An exposed protein surface that mixes greasy side chains with polar loops sets a binder two tasks: it must cover the hydrocarbon, and it must make up for the hydrogen bonds to water that polar groups lose on burial. The target here is a STAS domain-containing protein from Terrabacter, whose site combines leucine, isoleucine and methionine on helices with aromatic, hydroxyl and acidic residues in loops. The binder is a 68-residue miniprotein. Every structure and binding effect described here is computed, not measured.

Target sequence: MDAHISRGDGVVTVSLAGEIDTYTASEVRQTFDTLSVRADDEVVVDLGEVTFLDSTGIGAILSLHRRVTAAGGRLQLNCSGITLQLMRLMGIDQVIDVVPIAR

Starting binder sequence: SLSKRAKRVAEELTKIMEEWVEENPKIERMIGEPEFEEEGDTLKGRFELLTKKGPKTWIFFVPLPEEN

The two are predicted to dock like this:
Amino acid sequence: MDAHISRGDGVVTVSLAGEIDTYTASEVRQTFDTLSVRADDEVVVDLGEVTFLDSTGIGAILSLHRRVTAAGGRLQLNCSGITLQLMRLMGIDQVIDVVPIAR
Amino acid sequence: SLSKRAKRVAEELTKIMEEWVEENPKIERMIGEPEFEEEGDTLKGRFELLTKKGPKTWIFFVPLPEEN
């Protein structure tokens, strides 16, 4: 699992790549823990390079969503292909803004 | 014995997982058949996968839609 964080002008983008599952969830949570989220921040989690995501990984994303919302920010998920299908099946798009991307 | 709605979601999740196995070069194949358990308005799906790093178990909890 690889992660890249970029920040500019009130937008924090976390780009994740590889497998996000039981074996990598602690690294994902540690990455999310490094984020300083302020009111009115836009936090974008980009899943375009993620090759697998299970309920453990989804749990980490939901935990981040609660923290970002509590801080007064907004969380957006960029998903494509299979991860988009999975987010829709699990109803995550009813809770978090899911934005389809081409990748 | 899954309900009709649970069977539909199980089929849909299985198709998604089959696509994932086809598209992910680190996954060689599914091991056996997926297992499903209906718990109220939630479907638990359990998939055993053979990966390049050995077997892995992937578990999903999927909300079930209201009956039509």

The starting binder lays its first helix across target F52, I82, Q85, L86 and L89, while its fourth strand runs past target Y23, D54, S55 and M90. Substitutions are always in the binder. Each variant is built on the template, the best design so far, and compared with it.

Variant 1 changes N to S at position 24, W to S at position 58 and F to I at position 61. Loop residue N24 hydrogen-bonds to the backbone of target T51; on the fourth strand, W58 rests against target F52 and the backbone of F61 bonds to target S55. The modelled interface improves, and this becomes the template. S58 still reaches F52, whereas S24 and I61 only graze the target. Binder I27 now meets F52 as F60 leaves it, and binder K26 forms a salt bridge with target E19. Removing bulk may let the surfaces settle together, though no single substitution can take the credit.

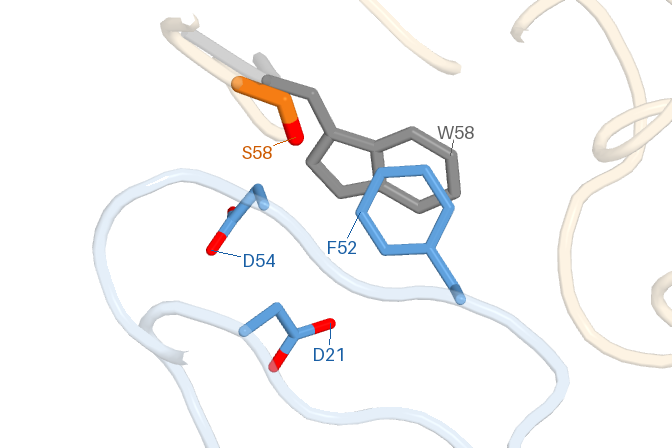
W to S at position 58 beside target D21, F52 and D54, with the old side chain gray, the new one orange and target residues blue. In every panel, a dashed line is a polar contact in that particular model; a bond that most other predictions lack is treated as absent in the text.

Variant 2 has one substitution, W to M at position 20, where the helix presses the tryptophan against target T51, F52, L53, I82 and L86. It is predicted to strengthen binding greatly and is carried forward. M20 touches less, keeping F52 and I82, but binder I16 now reaches target I82 and L86. The K26 salt bridge is lost. A slender, flexible side chain probably fits this hydrophobic patch better than a rigid double ring, allowing the neighboring helical turn to close in.

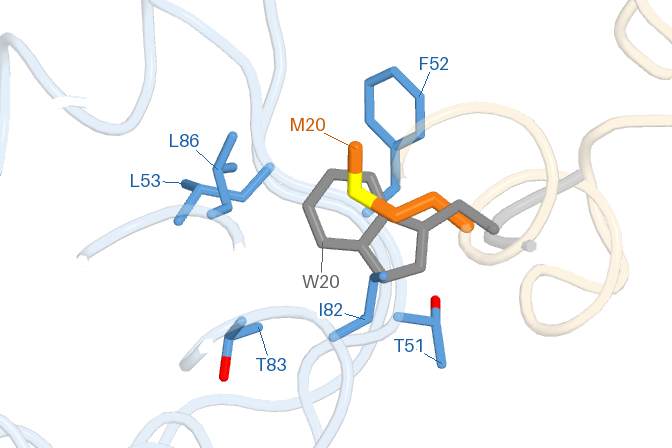
W to M at position 20 among target T51, F52, L53, I82, T83 and L86.

Variant 3 replaces two helix glutamates, E to I at position 19 and E to Q at position 23. The first lies against target I82, and the second forms a salt bridge with target R103. Predicted binding is improved, so both enter the template. I19 offers I82 a hydrocarbon partner. Q23 sits against target T51 and hydrogen-bonds to its backbone, while binder S24 leaves target E19 to bond with T51 too. An amide can donate a hydrogen bond where a carboxylate cannot, which may help repay the lost salt bridge.

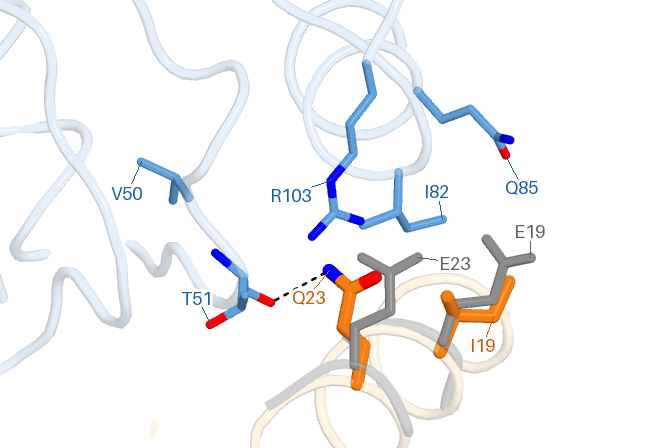
E to Q at position 23 and E to I at position 19, with target V50, T51, I82, Q85 and R103.

Variant 4 combines I to L at position 16, M to L at position 20 and V to W at position 62. In the template, I16 touches target I82, Q85, L86 and L89, M20 touches F52, I82 and L86, and V62 touches L89 and M90. The modelled interface deteriorates severely, and the template stays. No reliable bound arrangement emerges, so new contacts cannot be read. All the replacements are hydrophobic, which suggests that shape matters here as well as greasiness.

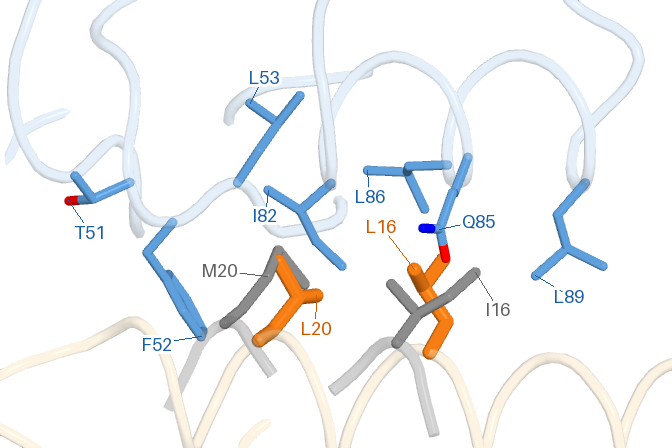
I to L at position 16 and M to L at position 20, with target T51, F52, L53, I82, Q85, L86 and L89.

Variant 5 makes E to Q at position 12, which leans on target L89, and I to L at position 59, whose backbone hydrogen-bonds to target S55. Predicted binding is essentially unchanged, and neither is kept. Both new residues repeat the old contacts. Main-chain bonds ask little of the side chain, which probably explains the tolerance at 59.

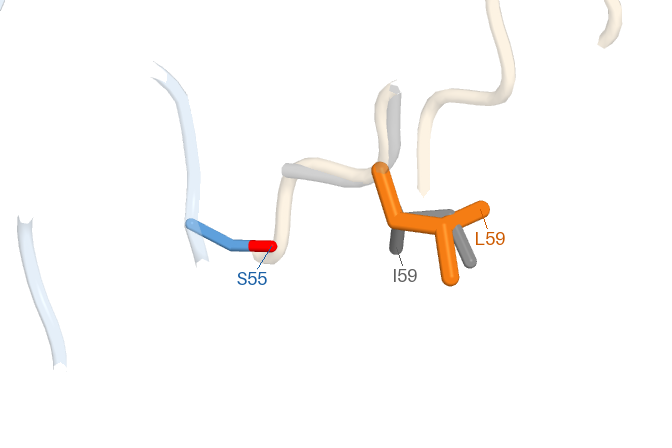
I to L at position 59 beside target S55.

Variant 6 carries M to Y at position 20 and S to N at position 24. M20 occupies the patch formed by target F52, I82 and L86, and S24 hydrogen-bonds to target T51. The pair is computed to be highly unfavorable and is dropped. Y20 adds contact with T51 and a hydrogen bond to target T83, but N24 turns to target E19 and binder Q23 loses T51. A ring at 20 may crowd the helix away from its polar anchor, although the change at 24 could also be responsible.

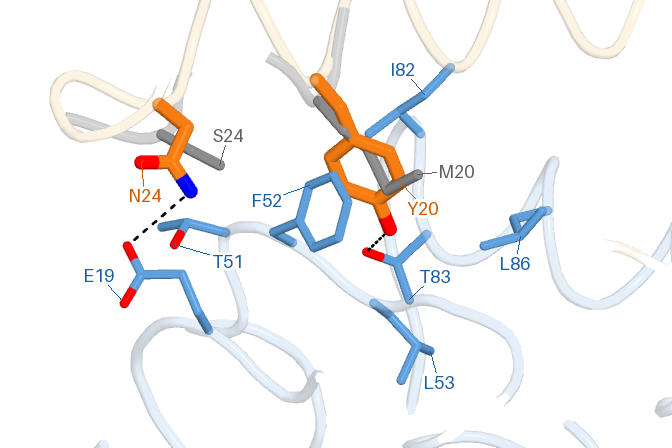
M to Y at position 20 and S to N at position 24, with target E19, T51, F52, L53, I82, T83 and L86.

In variant 7 the substitutions are K to R at position 15, K to R at position 26 and I to H at position 59. K15 has no lasting target contact, K26 lies against target E19, and I59 bonds through its backbone to target S55. The variant performs about as well as the template in silico and is not adopted. R15 hydrogen-bonds to target Q85, R26 adds a backbone bond to E19, and H59 retains a bond to S55. Such exposed additions may gain little over bonding to water.

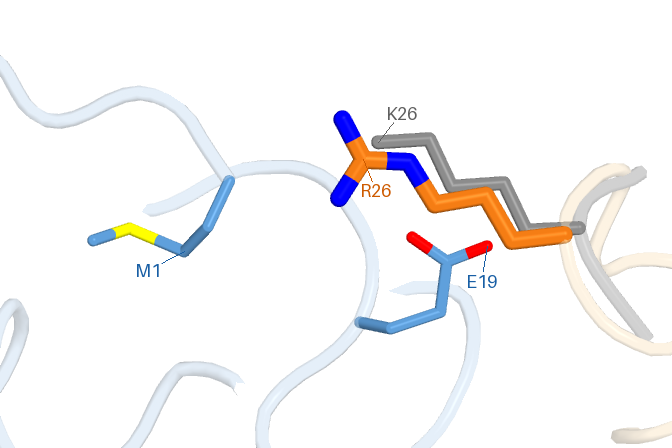
K to R at position 26 near target M1 and E19.

Variant 8 brings V to Y at position 9, I to M at position 16 and S to R at position 58. V9 only brushes target L89, I16 nestles among target I82, Q85, L86 and L89, and S58 hydrogen-bonds to target D54. Predicted binding is sharply reduced, leaving the template in place. The model finds no dependable placement for the binder. Losing the isoleucine's shape or adding bulk at 9 or 58 could each spoil the fit.

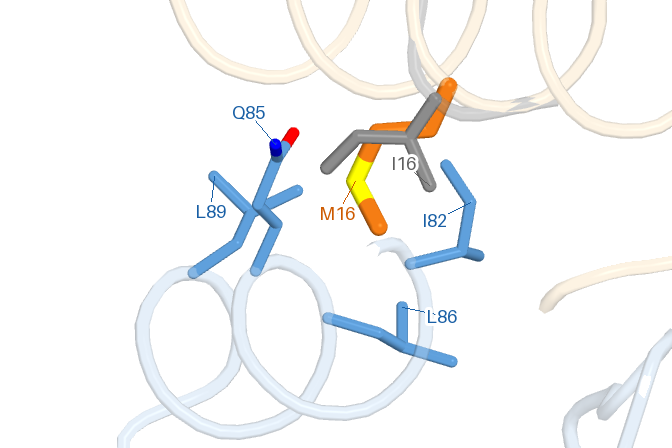
I to M at position 16 among target I82, Q85, L86 and L89.

Variant 9 pairs E to K at position 12, next to target L89, with I to A at position 59, the backbone partner of target S55. The computed effect is neutral, and the template is retained. K12 still touches L89, and A59 keeps the bonds to S55. Apparently neither the sign of the charge at 12 nor the side-chain size at 59 matters much.

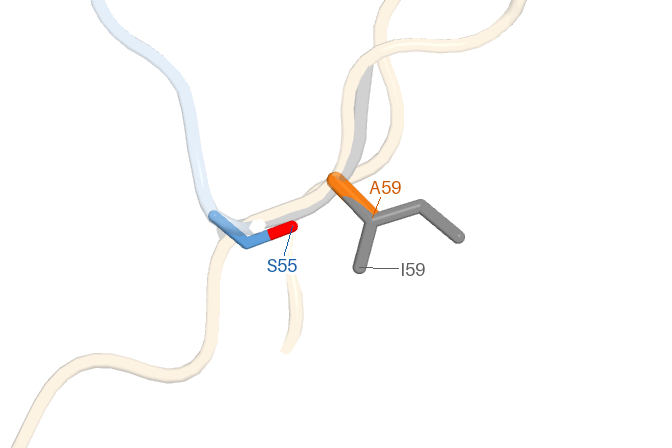
I to A at position 59 beside target S55.

Variant 10 changes M to L at position 20 and F to M at position 60. M20 contacts target F52, I82 and L86, while F60 reaches from the strand to target D54, L86 and M90. This variant underperforms badly in silico and is set aside. M60 keeps the same partners, but L20 loses L86, binder S24 gives up a bond to target T51, and binder K56 leaves F52. These modest shifts do not fully explain so large a loss; branched leucine may fit poorly, or methionine may fill less space than the ring.

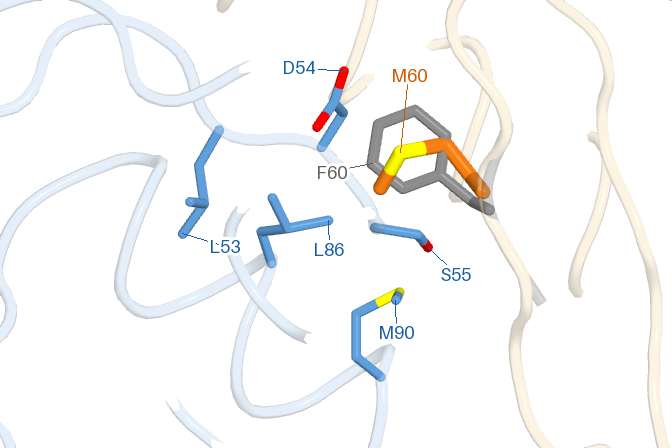
F to M at position 60 with target L53, D54, S55, L86 and M90.

Variant 11 makes K to A at position 26, K to L at position 56 and V to Y at position 62. K26 touches target E19, K56 forms a salt bridge with target D21 and lies along Y23 and F52, and V62 meets target L89 and M90. The combination is predicted to weaken binding substantially and is discarded. A26 still touches E19, and L56 contacts D21 and Y23 without a salt bridge. Y62 adds a bond to the L89 backbone, but binder P63 loses M90. The ring may displace the strand's end, and removing positive charge near target acids may add to the cost.

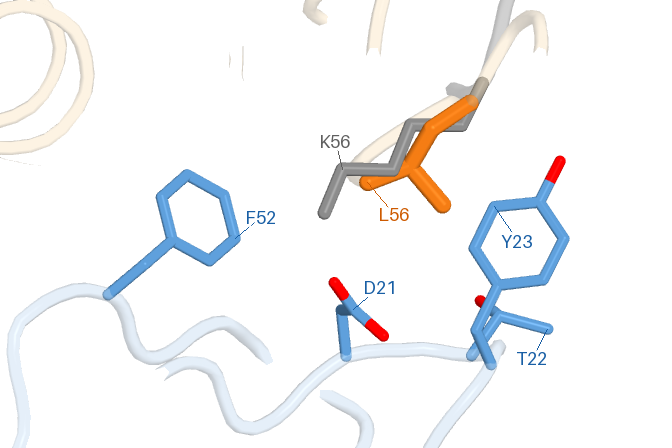
K to L at position 56 with target D21, T22, Y23 and F52.

Variant 12 introduces M to V at position 17, M to I at position 30 and K to R at position 56. M17 contacts target F52, M30 in the first strand has no persistent target partner, and K56 engages target D21, Y23 and F52. The set is computed to be favorable and becomes the template. V17 just skims F52, I30 remains off the interface, and R56 keeps only Y23. Binder S58 and F60 now reach F52, though F60 leaves target M90, and the I61 backbone bonds to target S55. The gain may come from reseating the strand, since the substituted residues make no new contacts.

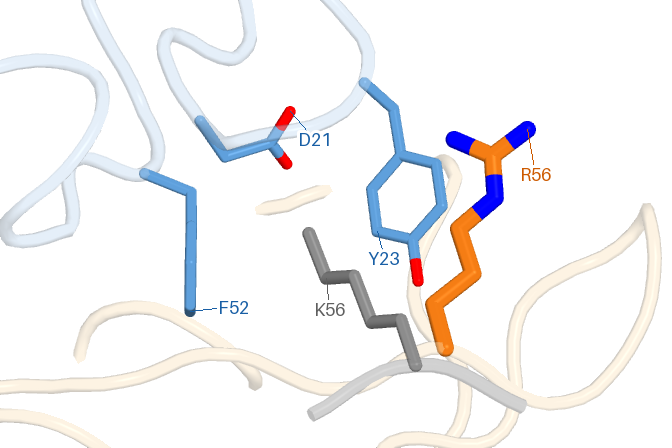
K to R at position 56 with target D21, Y23 and F52.

Variant 13 has E to A at position 12, adjoining target L89, and K to R at position 26, adjoining target E19. The modelled interface holds level, and the template does not change. A12 nearly lets go of L89, while R26 forms a salt bridge with E19. Both contacts seem peripheral, though a small loss and gain could cancel.

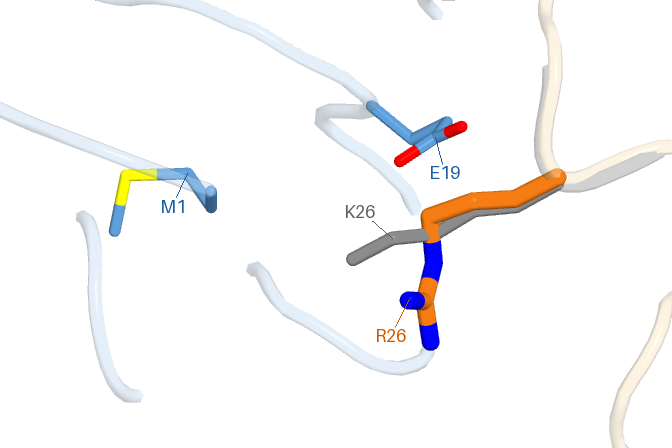
K to R at position 26 alongside target M1 and E19.

Variant 14 tries V to A at position 17 and Q to F at position 23. V17 lightly touches target F52, and Q23 hydrogen-bonds to the backbone of target T51. Predicted binding is reduced, so both are dropped. A17 makes no lasting contact, F23 only grazes target T51 and I82, and binder S24 trades the T51 backbone for target E19. Phenylalanine cannot replace the amide's hydrogen bond, a plausible cause of the decline.

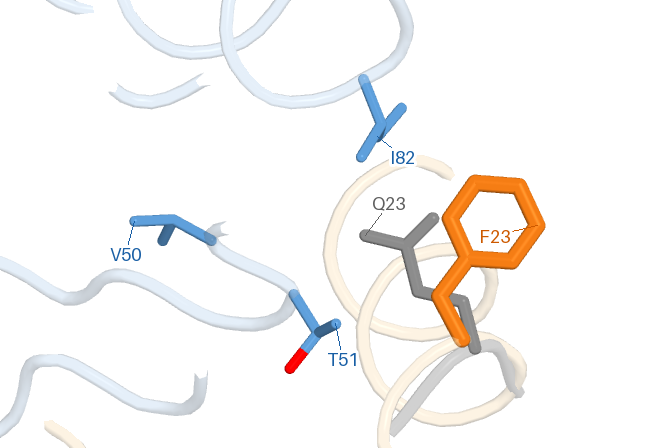
Q to F at position 23 near target V50, T51 and I82.

Variant 15 changes only L to R at position 13, a helix residue resting against target L89. It is computed to be strongly unfavorable and is not kept. The complex no longer takes on a trustworthy arrangement. Arginine probably forces a charge into a hydrophobic contact, and it may also disturb the binder's own core.

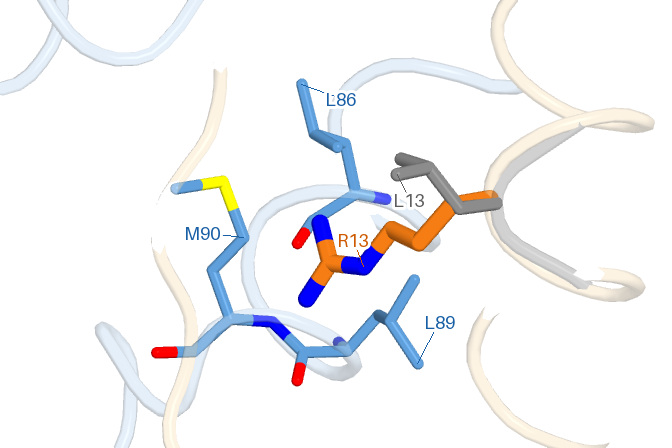
L to R at position 13, with the variant laid onto the earlier design's pose beside target L86, L89 and M90.

Variant 16 alters the fourth strand with R to I at position 56, I to R at position 59 and I to L at position 61. R56 lies against target Y23, and the backbones of I59 and I61 bond to target S55. Predicted binding stays about the same, and the template stands. I56 touches target D21 and Y23, R59 preserves the backbone pairing, and L61 only brushes S55 and M90. A positive charge at 56 therefore seems dispensable, at least in this combination.

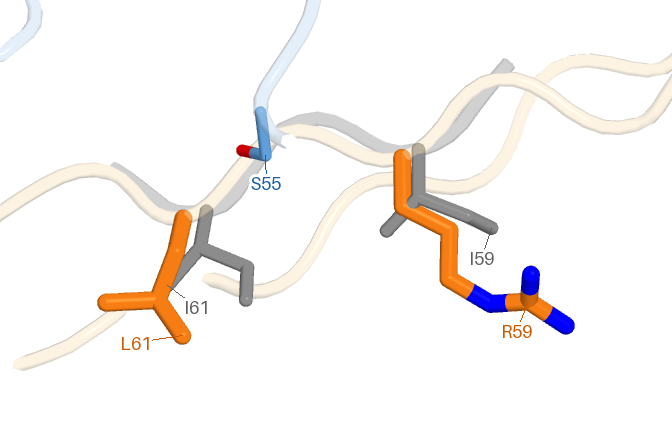
I to R at position 59 and I to L at position 61 beside target S55.

Variant 17 combines R to Q at position 56, the neighbor of target Y23, with V to F at position 62, which contacts target L89 and M90. The modelled interface deteriorates, and the pair is left behind. Q56 keeps Y23 and hydrogen-bonds to target D21. F62 loses L89, binder P63 loses M90, and binder F60 loses target F52. As with tyrosine at 62, the ring may be too large for the strand's end to sit flush.

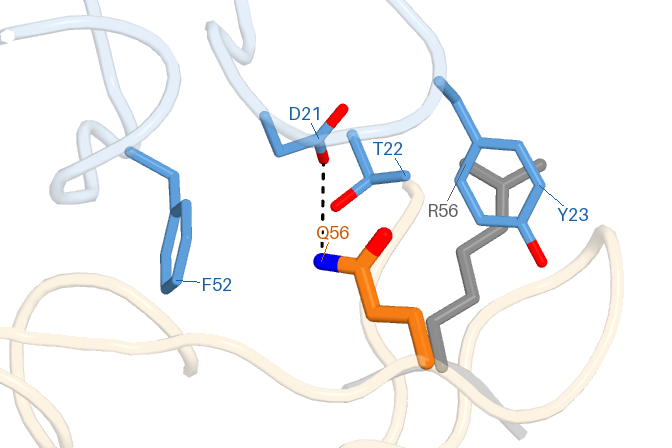
R to Q at position 56 with target D21, T22, Y23 and F52.

Variant 18 makes the single substitution Q to Y at position 23, where the glutamine lies against target T51 and bonds to its backbone. It underperforms the template in silico and is not adopted. The tyrosine makes only glancing contact with T51, and the hydrogen bond is gone. Its hydroxyl, at the tip of a rigid ring, probably cannot reach the position the amide occupies.

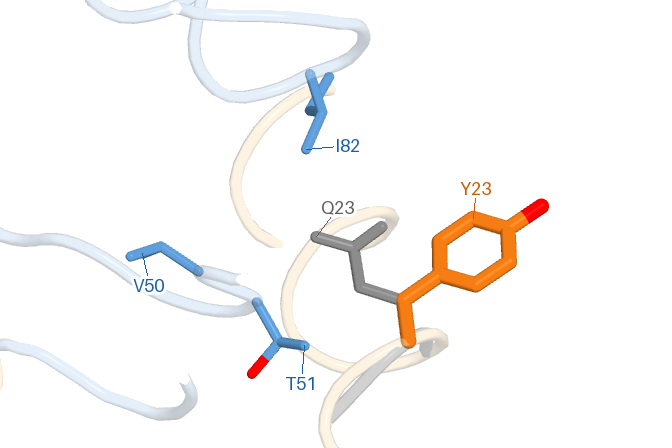
Q to Y at position 23 near target V50, T51 and I82.

Variant 19 has R to F at position 56 and S to V at position 58. R56 touches target Y23, while S58 touches target F52 and hydrogen-bonds to D54. Together they are predicted to weaken binding markedly, and the template is kept. F56 contacts target D21 and Y23, and V58 retains F52 but loses D54. On the helix side, binder Q23 and S24 both lose the backbone of target T51. Removing the hydroxyl beside an aspartate is a likely cost, though the ring at 56 may also shift the binder.

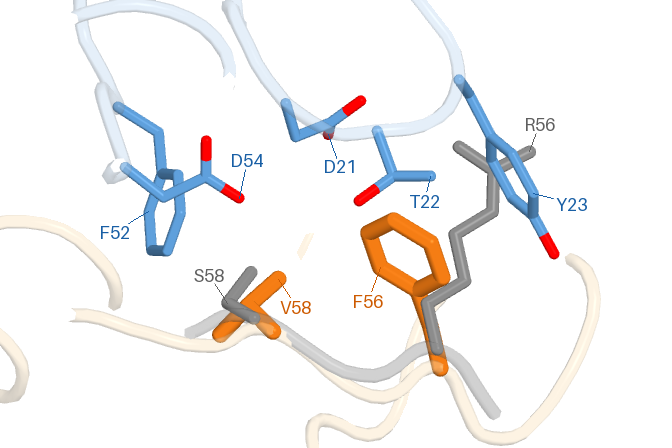
S to V at position 58 and R to F at position 56, with target D21, T22, Y23, F52 and D54.

The best design overall is variant 12, which accumulates the substitutions of variants 1, 2, 3 and 12. It far outperforms the starting binder in silico, and its interface is modelled with confidence.

Final binder sequence: SLSKRAKRVAEELTKIVEIMVEQSPKIERIIGEPEFEEEGDTLKGRFELLTKKGPRTSIFIVPLPEEN

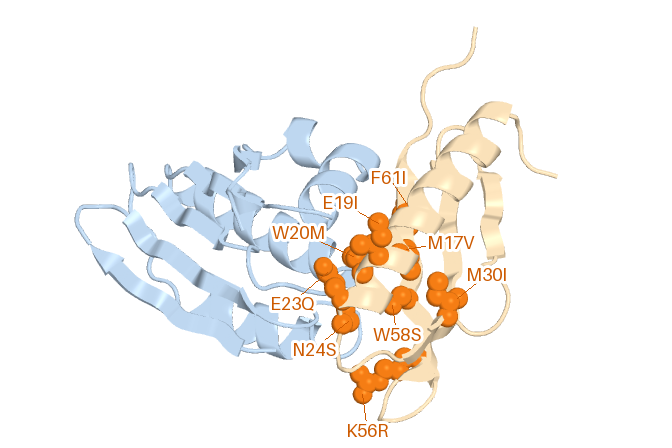
The whole final complex, with the target pale blue, the binder pale orange and side chains that differ from the start as orange spheres.

Against this target, the predictions favor closely fitted, moderately sized hydrophobic side chains over target F52, I82, L86, L89 and M90. Binder L13, I16, I19, M20, F60 and V62 supply most of that cover. Single substitutions support methionine over tryptophan at 20 and leucine over arginine at 13; the evidence for the others comes from combined changes.

Around that patch, the predictions favor compact polar groups with well-placed partners: binder Q23 and S24 for target T51, and binder S58 for target D54. The strand's backbone pairs with target S55, leaving the side chain at 59 free to vary. Position 12 is also permissive, and position 56 can meet target Y23 with either arginine or isoleucine.

The predictions disfavor arginine at 13 and aromatic rings at 20 and 23, and every variant with a ring at 62 or a replacement for I16 also fares much or plainly worse. Extra hydrogen bonds and salt bridges at the rim bring no clear predicted gain, so the fit of the hydrophobic center and its polar anchors comes first.